Engineer: The target is TusD, a sulfurtransferase complex subunit from Gammaproteobacteria: MKYALLVLAPPGSASYSALHFARAALERGHSIERVFFLDDGVNNGLDTTVPPQGERDIPALWGAFARETGVELVLCVSSAVRRGLLDATEAQRHEKPGPTVTEGFTIGGLGLLLEASVASDRVLTFGGQA

The starting design is a 93-residue minibinder: SSPEEEAKEQIRHILEKAIEFFKVMKEKEPGLTEQDKARIDEMIEALEKARGGNMAAITEEGIQKLPSSLRKIIRDFLLEIEDVLEELEKALQ

Co-folded model of the target and the binder:
Amino acid sequence: MKYALLVLAPPGSASYSALHFARAALERGHSIERVFFLDDGVNNGLDTTVPPQGERDIPALWGAFARETGVELVLCVSSAVRRGLLDATEAQRHEKPGPTVTEGFTIGGLGLLLEASVASDRVLTFGGQA
Amino acid sequence: SSPEEEAKEQIRHILEKAIEFFKVMKEKEPGLTEQDKARIDEMIEALEKARGGNMAAITEEGIQKLPSSLRKIIRDFLLEIEDVLEELEKALQ
């Protein structure tokens, strides 16, 4: 089974569930075409947040996942820039001090979600309720 | 071609991608009820009318009836259209 994942929630239980699903799916011989982060979900790519003591560093866990597995993690550009997620190109373009995106994520458009959805058997959504 | 014609073509392309996306999600997102699918079909029809020139066919009421993921996605497509219109306005100054 080939999956595309859509993450709509910031670092928290829904995001962690998406990561856990992705690791379990790969372990069972399935594939993850792409994980796409939209709306508040782009906050999973912030390198500049510090989790409270005793809480998981979810952006770091996603970054490690991408490094270990090669799965593409994409932050939606329209959601990301307005929330302060900038790669080196966007930071320079907007004259900001430097990039804020966790290593392992890329910034991209909704076309990459569409491509992944077409290429996948299922699109699973995590978060985004109320 | 003129800036107006370029903007029209860009908007048509955005609407075509939105229509394709809604069809794909209707097929591949699990857990959609029959009511969800009917509301997705209504939005596809509205997007087709907008592609034909009737942007007013896309209504806030229609957007609010969608599953949450598709609500957020249609709003992003509408923002892309707004960006095209803003660039057209600048070009006509």

How does it sit?

Analyst: Every structure and outcome here is a computed view of the interface, with no laboratory measurement behind it. On binder helix 1, Lys17, Glu20, Phe21 and Val24 cover a target helix bearing Leu113, Leu114, Ser117 and Val118. Binder Lys28 hydrogen-bonds to the backbone at that helix's end, and Glu29, in the following binder loop, bonds to target Thr125. On binder helix 4, Lys72 forms a salt bridge with target Asp39, while Asp76 and Phe77 rest against target Leu110.

Engineer: What does K72H do?

Analyst: It is predicted to be strongly advantageous and becomes the parent. Histidine still lies against target Leu8 and Asp39, trading the salt bridge for a hydrogen bond. Binder Ser68 loses its bond to target Gly128, but binder Arg71 now reaches target Gln129 and Ala130, and binder Phe21 meets target Leu110. The compact ring may let the surrounding residues settle better.

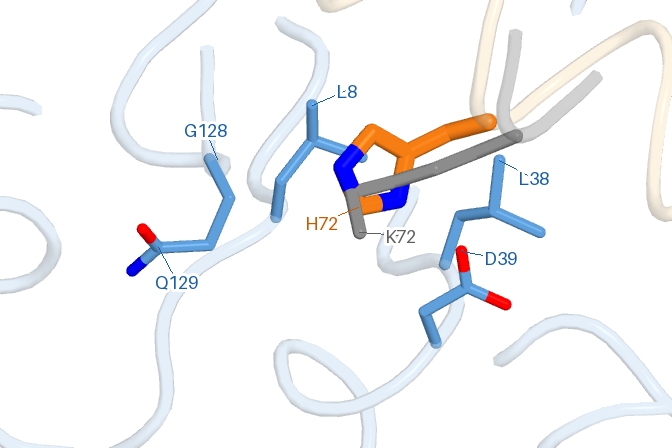
K72H near target Leu8 and Asp39, with the old side chain gray, the new one orange and target residues blue. Only one of the repeated predictions is pictured each time, with dashes for its possible hydrogen bonds; only those that persist from model to model count as bonds in the text.

Engineer: And E20F/R71M on that parent?

Analyst: The pair is predicted to be tolerated, with no real gain, so the parent stays. Binder Phe20 keeps the glutamate's contact with target Leu114 and adds Val118, while binder Met71 gives up the backbone bonds to target Gln129 and Ala130. The effects could be small, or could cancel.

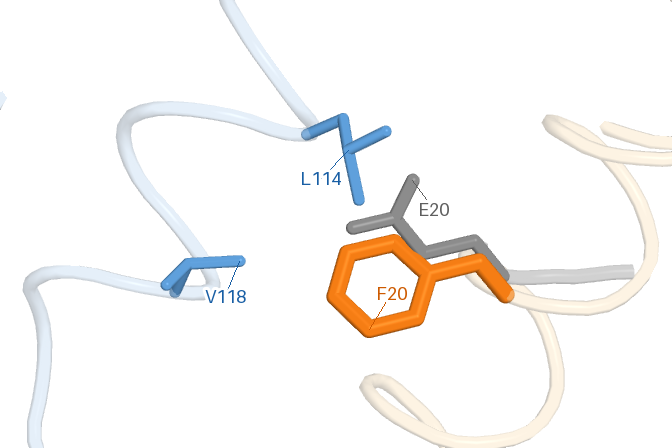
E20F beside target Leu114 and Val118.

Engineer: How about E29Q/L79D?

Analyst: This variant is predicted to be damaging. Binder Gln29 still bonds to target Thr125, and binder residue 79 only grazes target Arg82 either way. Binder Lys28 gains packing against target Val123, and binder Arg71 loses it against target Ala130. These modest shifts don't explain the decline.

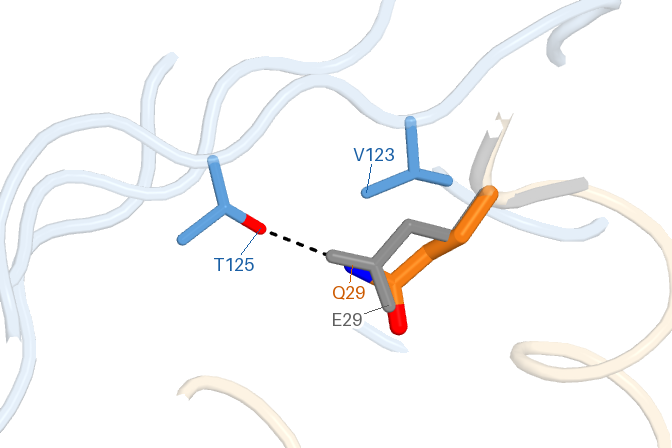
E29Q beside target Val123 and Thr125.

Engineer: What happens with K28H, in helix 1?

Analyst: That change is predicted to be damaging. The lysine bonds to the backbone of target Ser117, Val118 and Ser120, whereas histidine misses Val118. A flexible, positively charged side chain probably suits the exposed carbonyls at a helix end better than a shorter ring does.

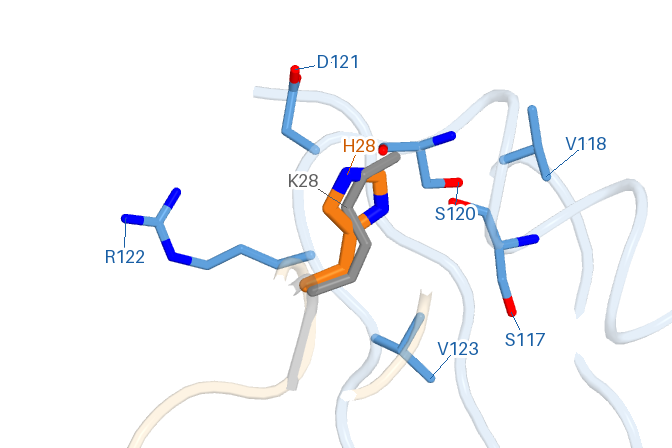
K28H with target Ser117, Val118 and Ser120.

Engineer: And R71L/H72W, in helix 4?

Analyst: Together they are predicted to be severely damaging. Binder Leu71 loses the arginine's hold on target Gln129 and Ala130. Binder Trp72 stays against target Leu8 and Asp39 but lacks histidine's hydrogen bond. Losing neighbouring polar contacts may be the cause, though neither change is isolated.

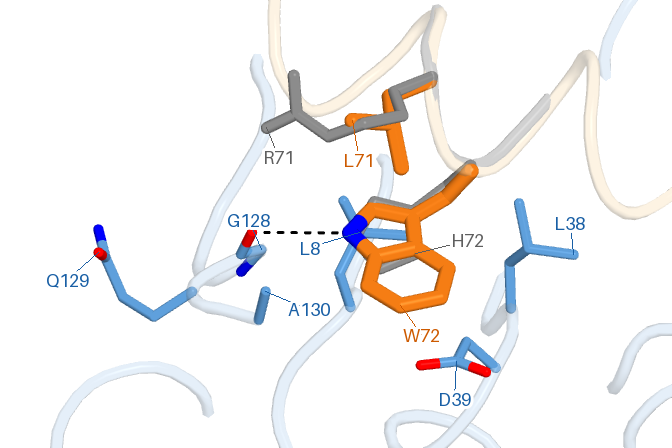
R71L/H72W near target Leu8, Asp39, Gln129 and Ala130.

Engineer: What about I73W?

Analyst: It is predicted to be highly damaging. Binder Ile73 sits at the edge of contact with target Leu6, Leu38, Leu110 and Leu113. With tryptophan, the binder cannot be placed reliably, so there are no new contacts to read. The ring is plausibly too large for this hydrophobic hollow.

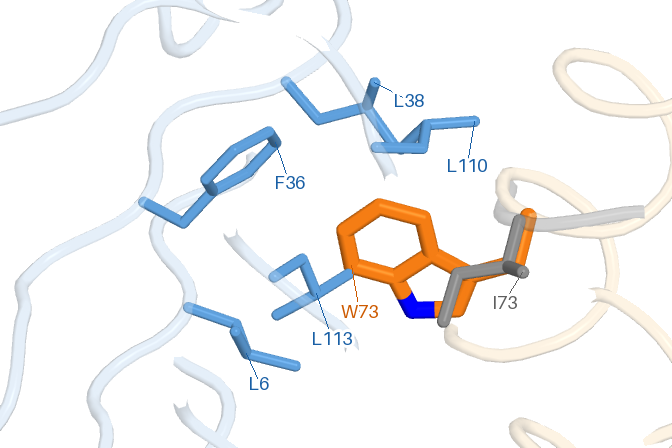
I73W among target Leu6, Leu38, Leu110 and Leu113.

Engineer: How does E29I/S69L fare?

Analyst: This pair is predicted to be very damaging. Isoleucine cannot make the side-chain bond from binder Glu29 to target Thr125. Binder Leu69 keeps the serine's contact with target Thr125 and adds Leu6, but that doesn't rescue the variant. Either the lost bond or the added bulk could be responsible.

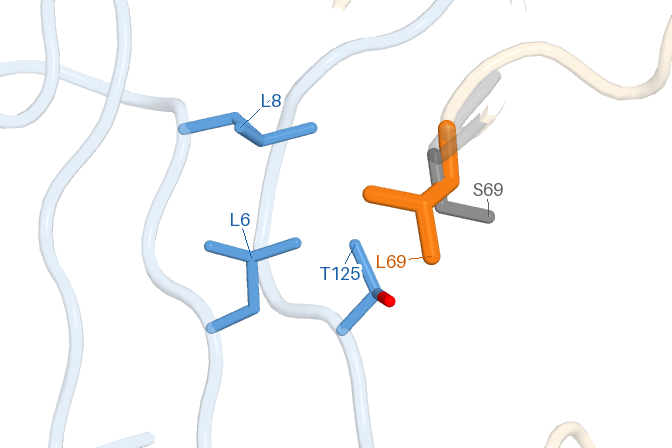
S69L beside target Leu6 and Thr125.

Engineer: And M25T/H72Y?

Analyst: The combination is predicted to be damaging. Shortening binder Met25 removes its packing against target Val123. Binder Tyr72 reaches target Gly128 and the Gln129 backbone but drops the bond to Asp39. The link from binder Glu29 to target Thr125 also goes, so the cost may be spread over several sites.

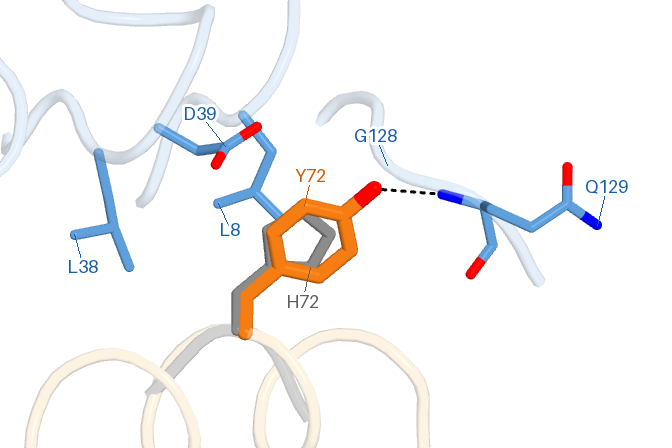
H72Y with target Leu8, Asp39, Gly128 and Gln129.

Engineer: What do the positive charges of E20K/L79R do?

Analyst: They are predicted to be tolerated, about level with the parent, which stays. Binder residue 20 leans on target Leu114 with either charge, suggesting that its carbon chain makes the contact. Binder Arg79 brings a like charge near target Arg82, which leucine only brushes, without an evident net penalty.

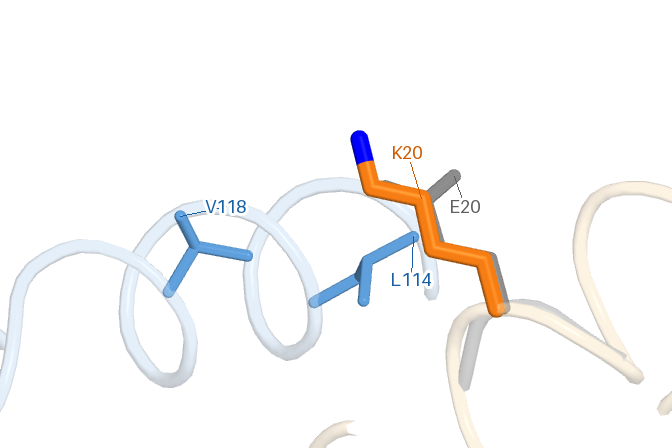
E20K beside target Leu114 and Val118.

Engineer: What about K28M?

Analyst: Methionine there is predicted to be severely damaging. The main-chain bond to target Val123 survives, and the new side chain lies against that residue, but the bonds to target Ser117, Val118 and Ser120 vanish. Methionine has roughly lysine's shape, so the missing ammonium group is the likely reason. That fits the milder loss with histidine, which keeps part of the network.

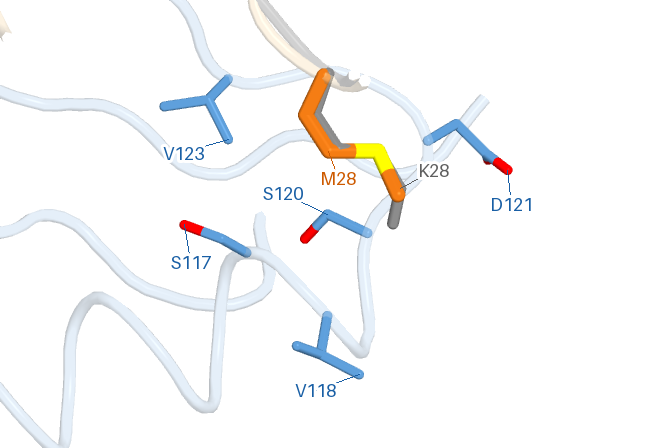
K28M with target Ser117, Val118, Ser120 and Val123.

Engineer: And V24Q?

Analyst: It is predicted to be damaging. In the parent, binder Val24 nestles among target Leu114, Ser117 and Val118, and glutamine retains only Val118. Binder Phe21 also loses target Leu110. A short hydrophobic side chain seems to fit between these helices better than a longer polar one.

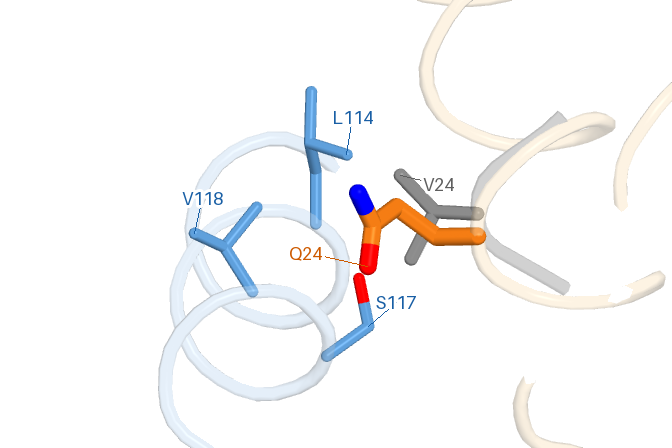
V24Q facing target Leu114, Ser117 and Val118.

Engineer: How does K17Y/K28I come out?

Analyst: This variant is predicted to be highly damaging, and no dependable arrangement of the complex emerges. In the parent, binder Lys17 only skims target Leu114, while binder Lys28 makes backbone bonds that an isoleucine side chain cannot. The other changes at position 28 make it the likelier culprit, but the tyrosine may contribute.

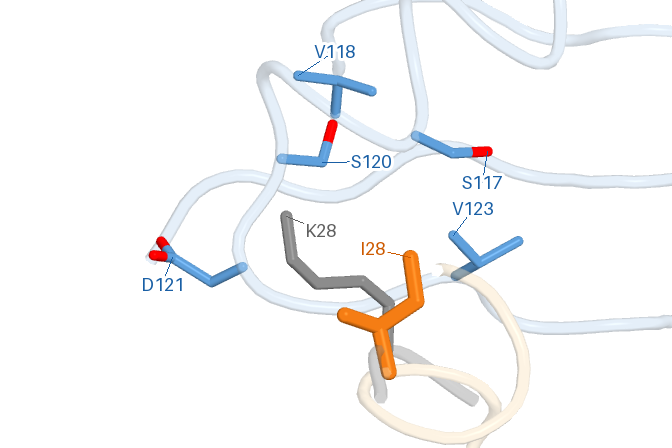
K28I, with the variant laid onto the parent's pose, near target Ser117, Val118 and Ser120.

Engineer: What about S69L/D76Q?

Analyst: The pair is predicted to be strongly damaging. Locally it looks attractive: binder Asp76 sits near the like charge of target Asp39, whereas glutamine bonds to target Asp39 and Ser79 as well as Ser78. Binder Leu69 again adds target Leu6. However, binder Lys28 loses its main-chain bond to target Val123, and binder Glu29 its bond to target Thr125. Both variants containing S69L fare badly, hinting that leucine displaces the binder from this strand.

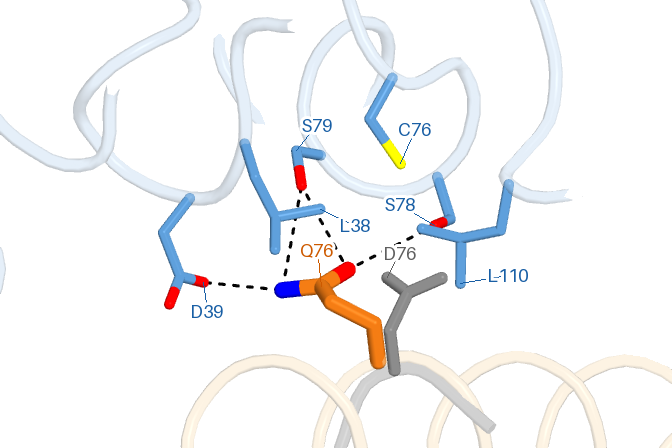
D76Q with target Asp39, Ser78, Ser79 and Leu110.

Engineer: And F21L/D76G?

Analyst: These changes are predicted to be advantageous, and both join K72H in the new parent. Binder Leu21 keeps target Leu113 and Leu114 but releases Leu110. Binder Gly76 gives up the bond to target Ser78 and most of its packing, while removing the negative charge near target Asp39. Binder Lys17, His72 and Ile73 gain packing on target Leu114, Gly128 and Leu6, respectively. Less repulsion or closer seating could explain it, and neither change can take the credit alone.

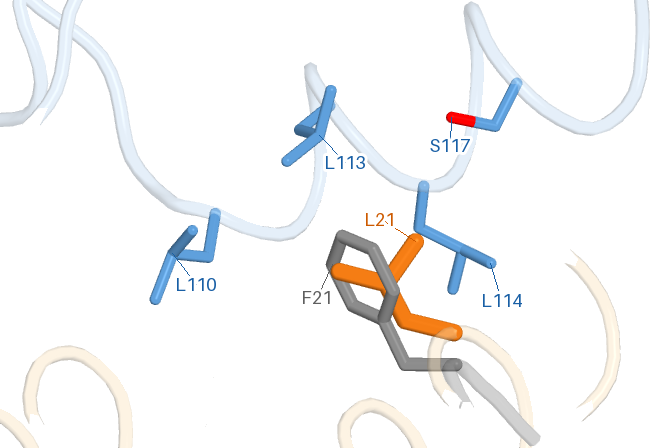
F21L among target Leu110, Leu113 and Leu114.

Engineer: From that parent, what does G76Y do?

Analyst: It is predicted to be tolerated but neutral, so glycine stays. Tyrosine spreads over target Leu38, Asp39, Ser78 and Ser79 and bonds to Asp39 and Arg83. Meanwhile binder Ser68, Arg71 and His72 all lose their bonds to the backbone of target Gln129. One set of contacts appears to be traded for another.

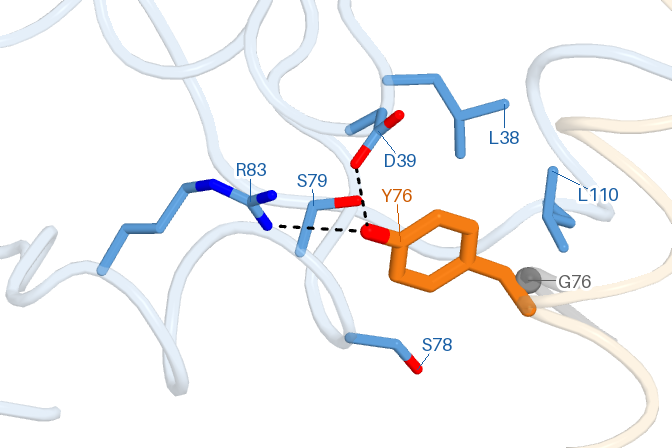
G76Y near target Leu38, Asp39, Ser78, Ser79 and Arg83.

Engineer: And L79E?

Analyst: Glutamate is predicted to be tolerated, with too little difference to carry forward. Like the leucine, it lies against target Arg82, but it also brings negative charge near target Asp39. Attraction and repulsion may offset each other, or the position may simply matter little.

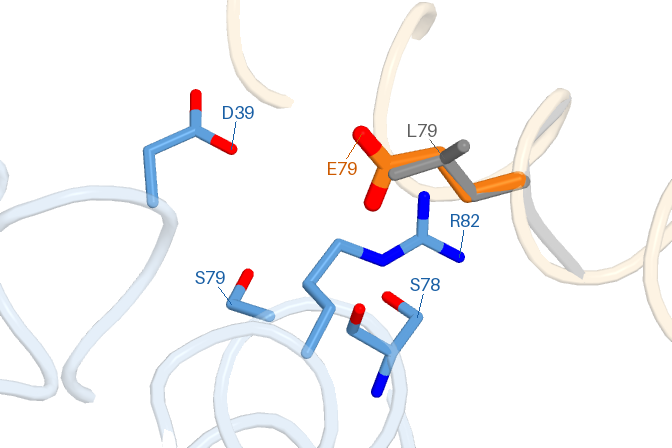
L79E near target Asp39 and Arg82.

Engineer: How about R71M/I73K?

Analyst: That variant is predicted to be severely damaging. Binder Met71 loses the bonds to target Gln129 and Ala130, and binder Lys73 keeps target Leu113 but loses Leu6. Binder Val24 and Glu29 also let go of target Val118 and Thr125. Since R71M is tolerated alongside E20F on the earlier parent, placing a charge among the target's leucines is the more probable cause.

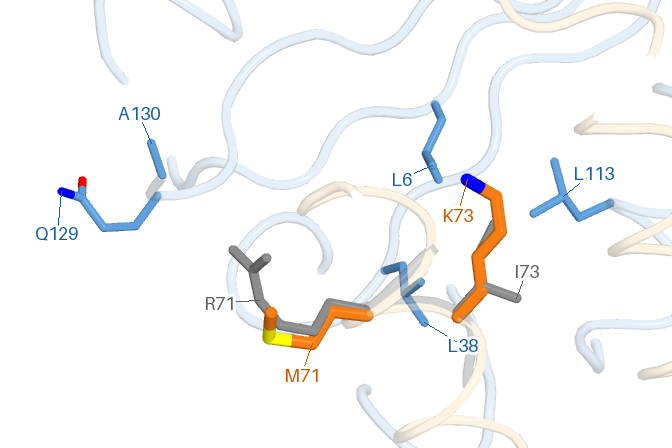
R71M/I73K with target Leu6, Leu113, Gln129 and Ala130.

Engineer: What comes of E29N/S69Y?

Analyst: The pair is predicted to be damaging. Binder Asn29, shorter than glutamate, no longer bonds to target Thr125. Binder Tyr69 keeps target Thr125 and adds Leu6, while binder Arg71 loses its bonds to the target's tail. Again, a larger residue at binder position 69 accompanies lost hydrogen bonds, though its own share is uncertain.

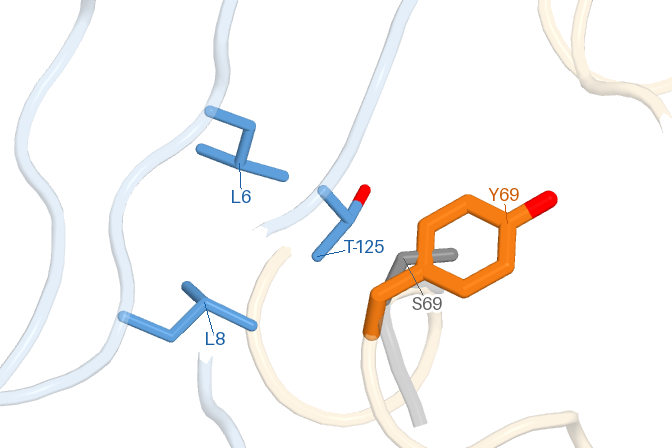
S69Y beside target Leu6, Leu8 and Thr125.

Engineer: And K17R/F77W?

Analyst: Together they are predicted to be tolerated, essentially matching the parent, which is kept. Binder residue 17 still rests on target Leu114, and binder residue 77 on target Leu110. Both changes preserve the side chain's character, which probably explains why so little shifts.

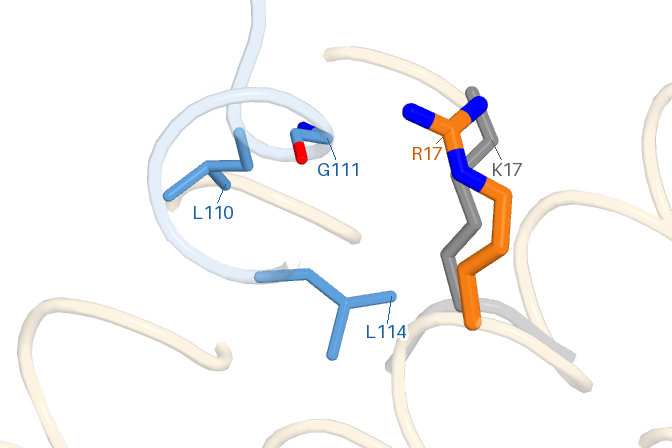
K17R near target Leu110, Gly111 and Leu114.

Engineer: Which design is best overall?

Analyst: The one carrying F21L/K72H/D76G, which is predicted to be far better than the start and has a confidently modelled interface. Its sequence is: SSPEEEAKEQIRHILEKAIELFKVMKEKEPGLTEQDKARIDEMIEALEKARGGNMAAITEEGIQKLPSSLRHIIRGFLLEIEDVLEELEKALQ

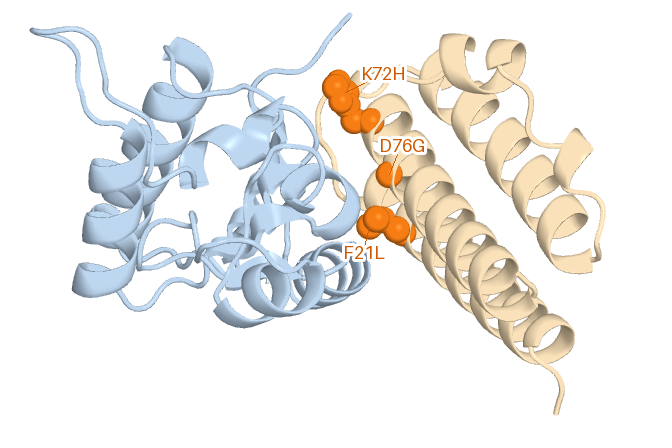
The whole final complex, with the target pale blue, the binder pale orange and the side chains that differ from the start as orange spheres.

Engineer: So what does TusD want from a binder?

Analyst: The predictions favor well-placed hydrogen bonds around compact hydrophobic packing. On the binder, that means lysine at 28 for the backbone of target Ser117, Val118 and Ser120, and histidine at 72 for target Leu8 and Asp39. It also means valine at 24 against the target helix and isoleucine at 73 among the target's leucines. With less certainty, because the evidence comes from paired changes, they favor binder Leu21 with Gly76, Met25 against target Val123, and Glu29 and a small Ser69 beside target Thr125.

Binder positions 17, 20, 76, 77 and 79 accept some variety, though aspartate at 79 and glutamine at 76 each appear in a damaging pair. The predictions argue against removing the ammonium group at binder position 28, putting a long polar side chain at 24, or placing a large ring, and probably a charge, at 73. Extra local contacts are no guarantee of improvement, especially when hydrogen bonds to the target's strand and tail are lost along the way.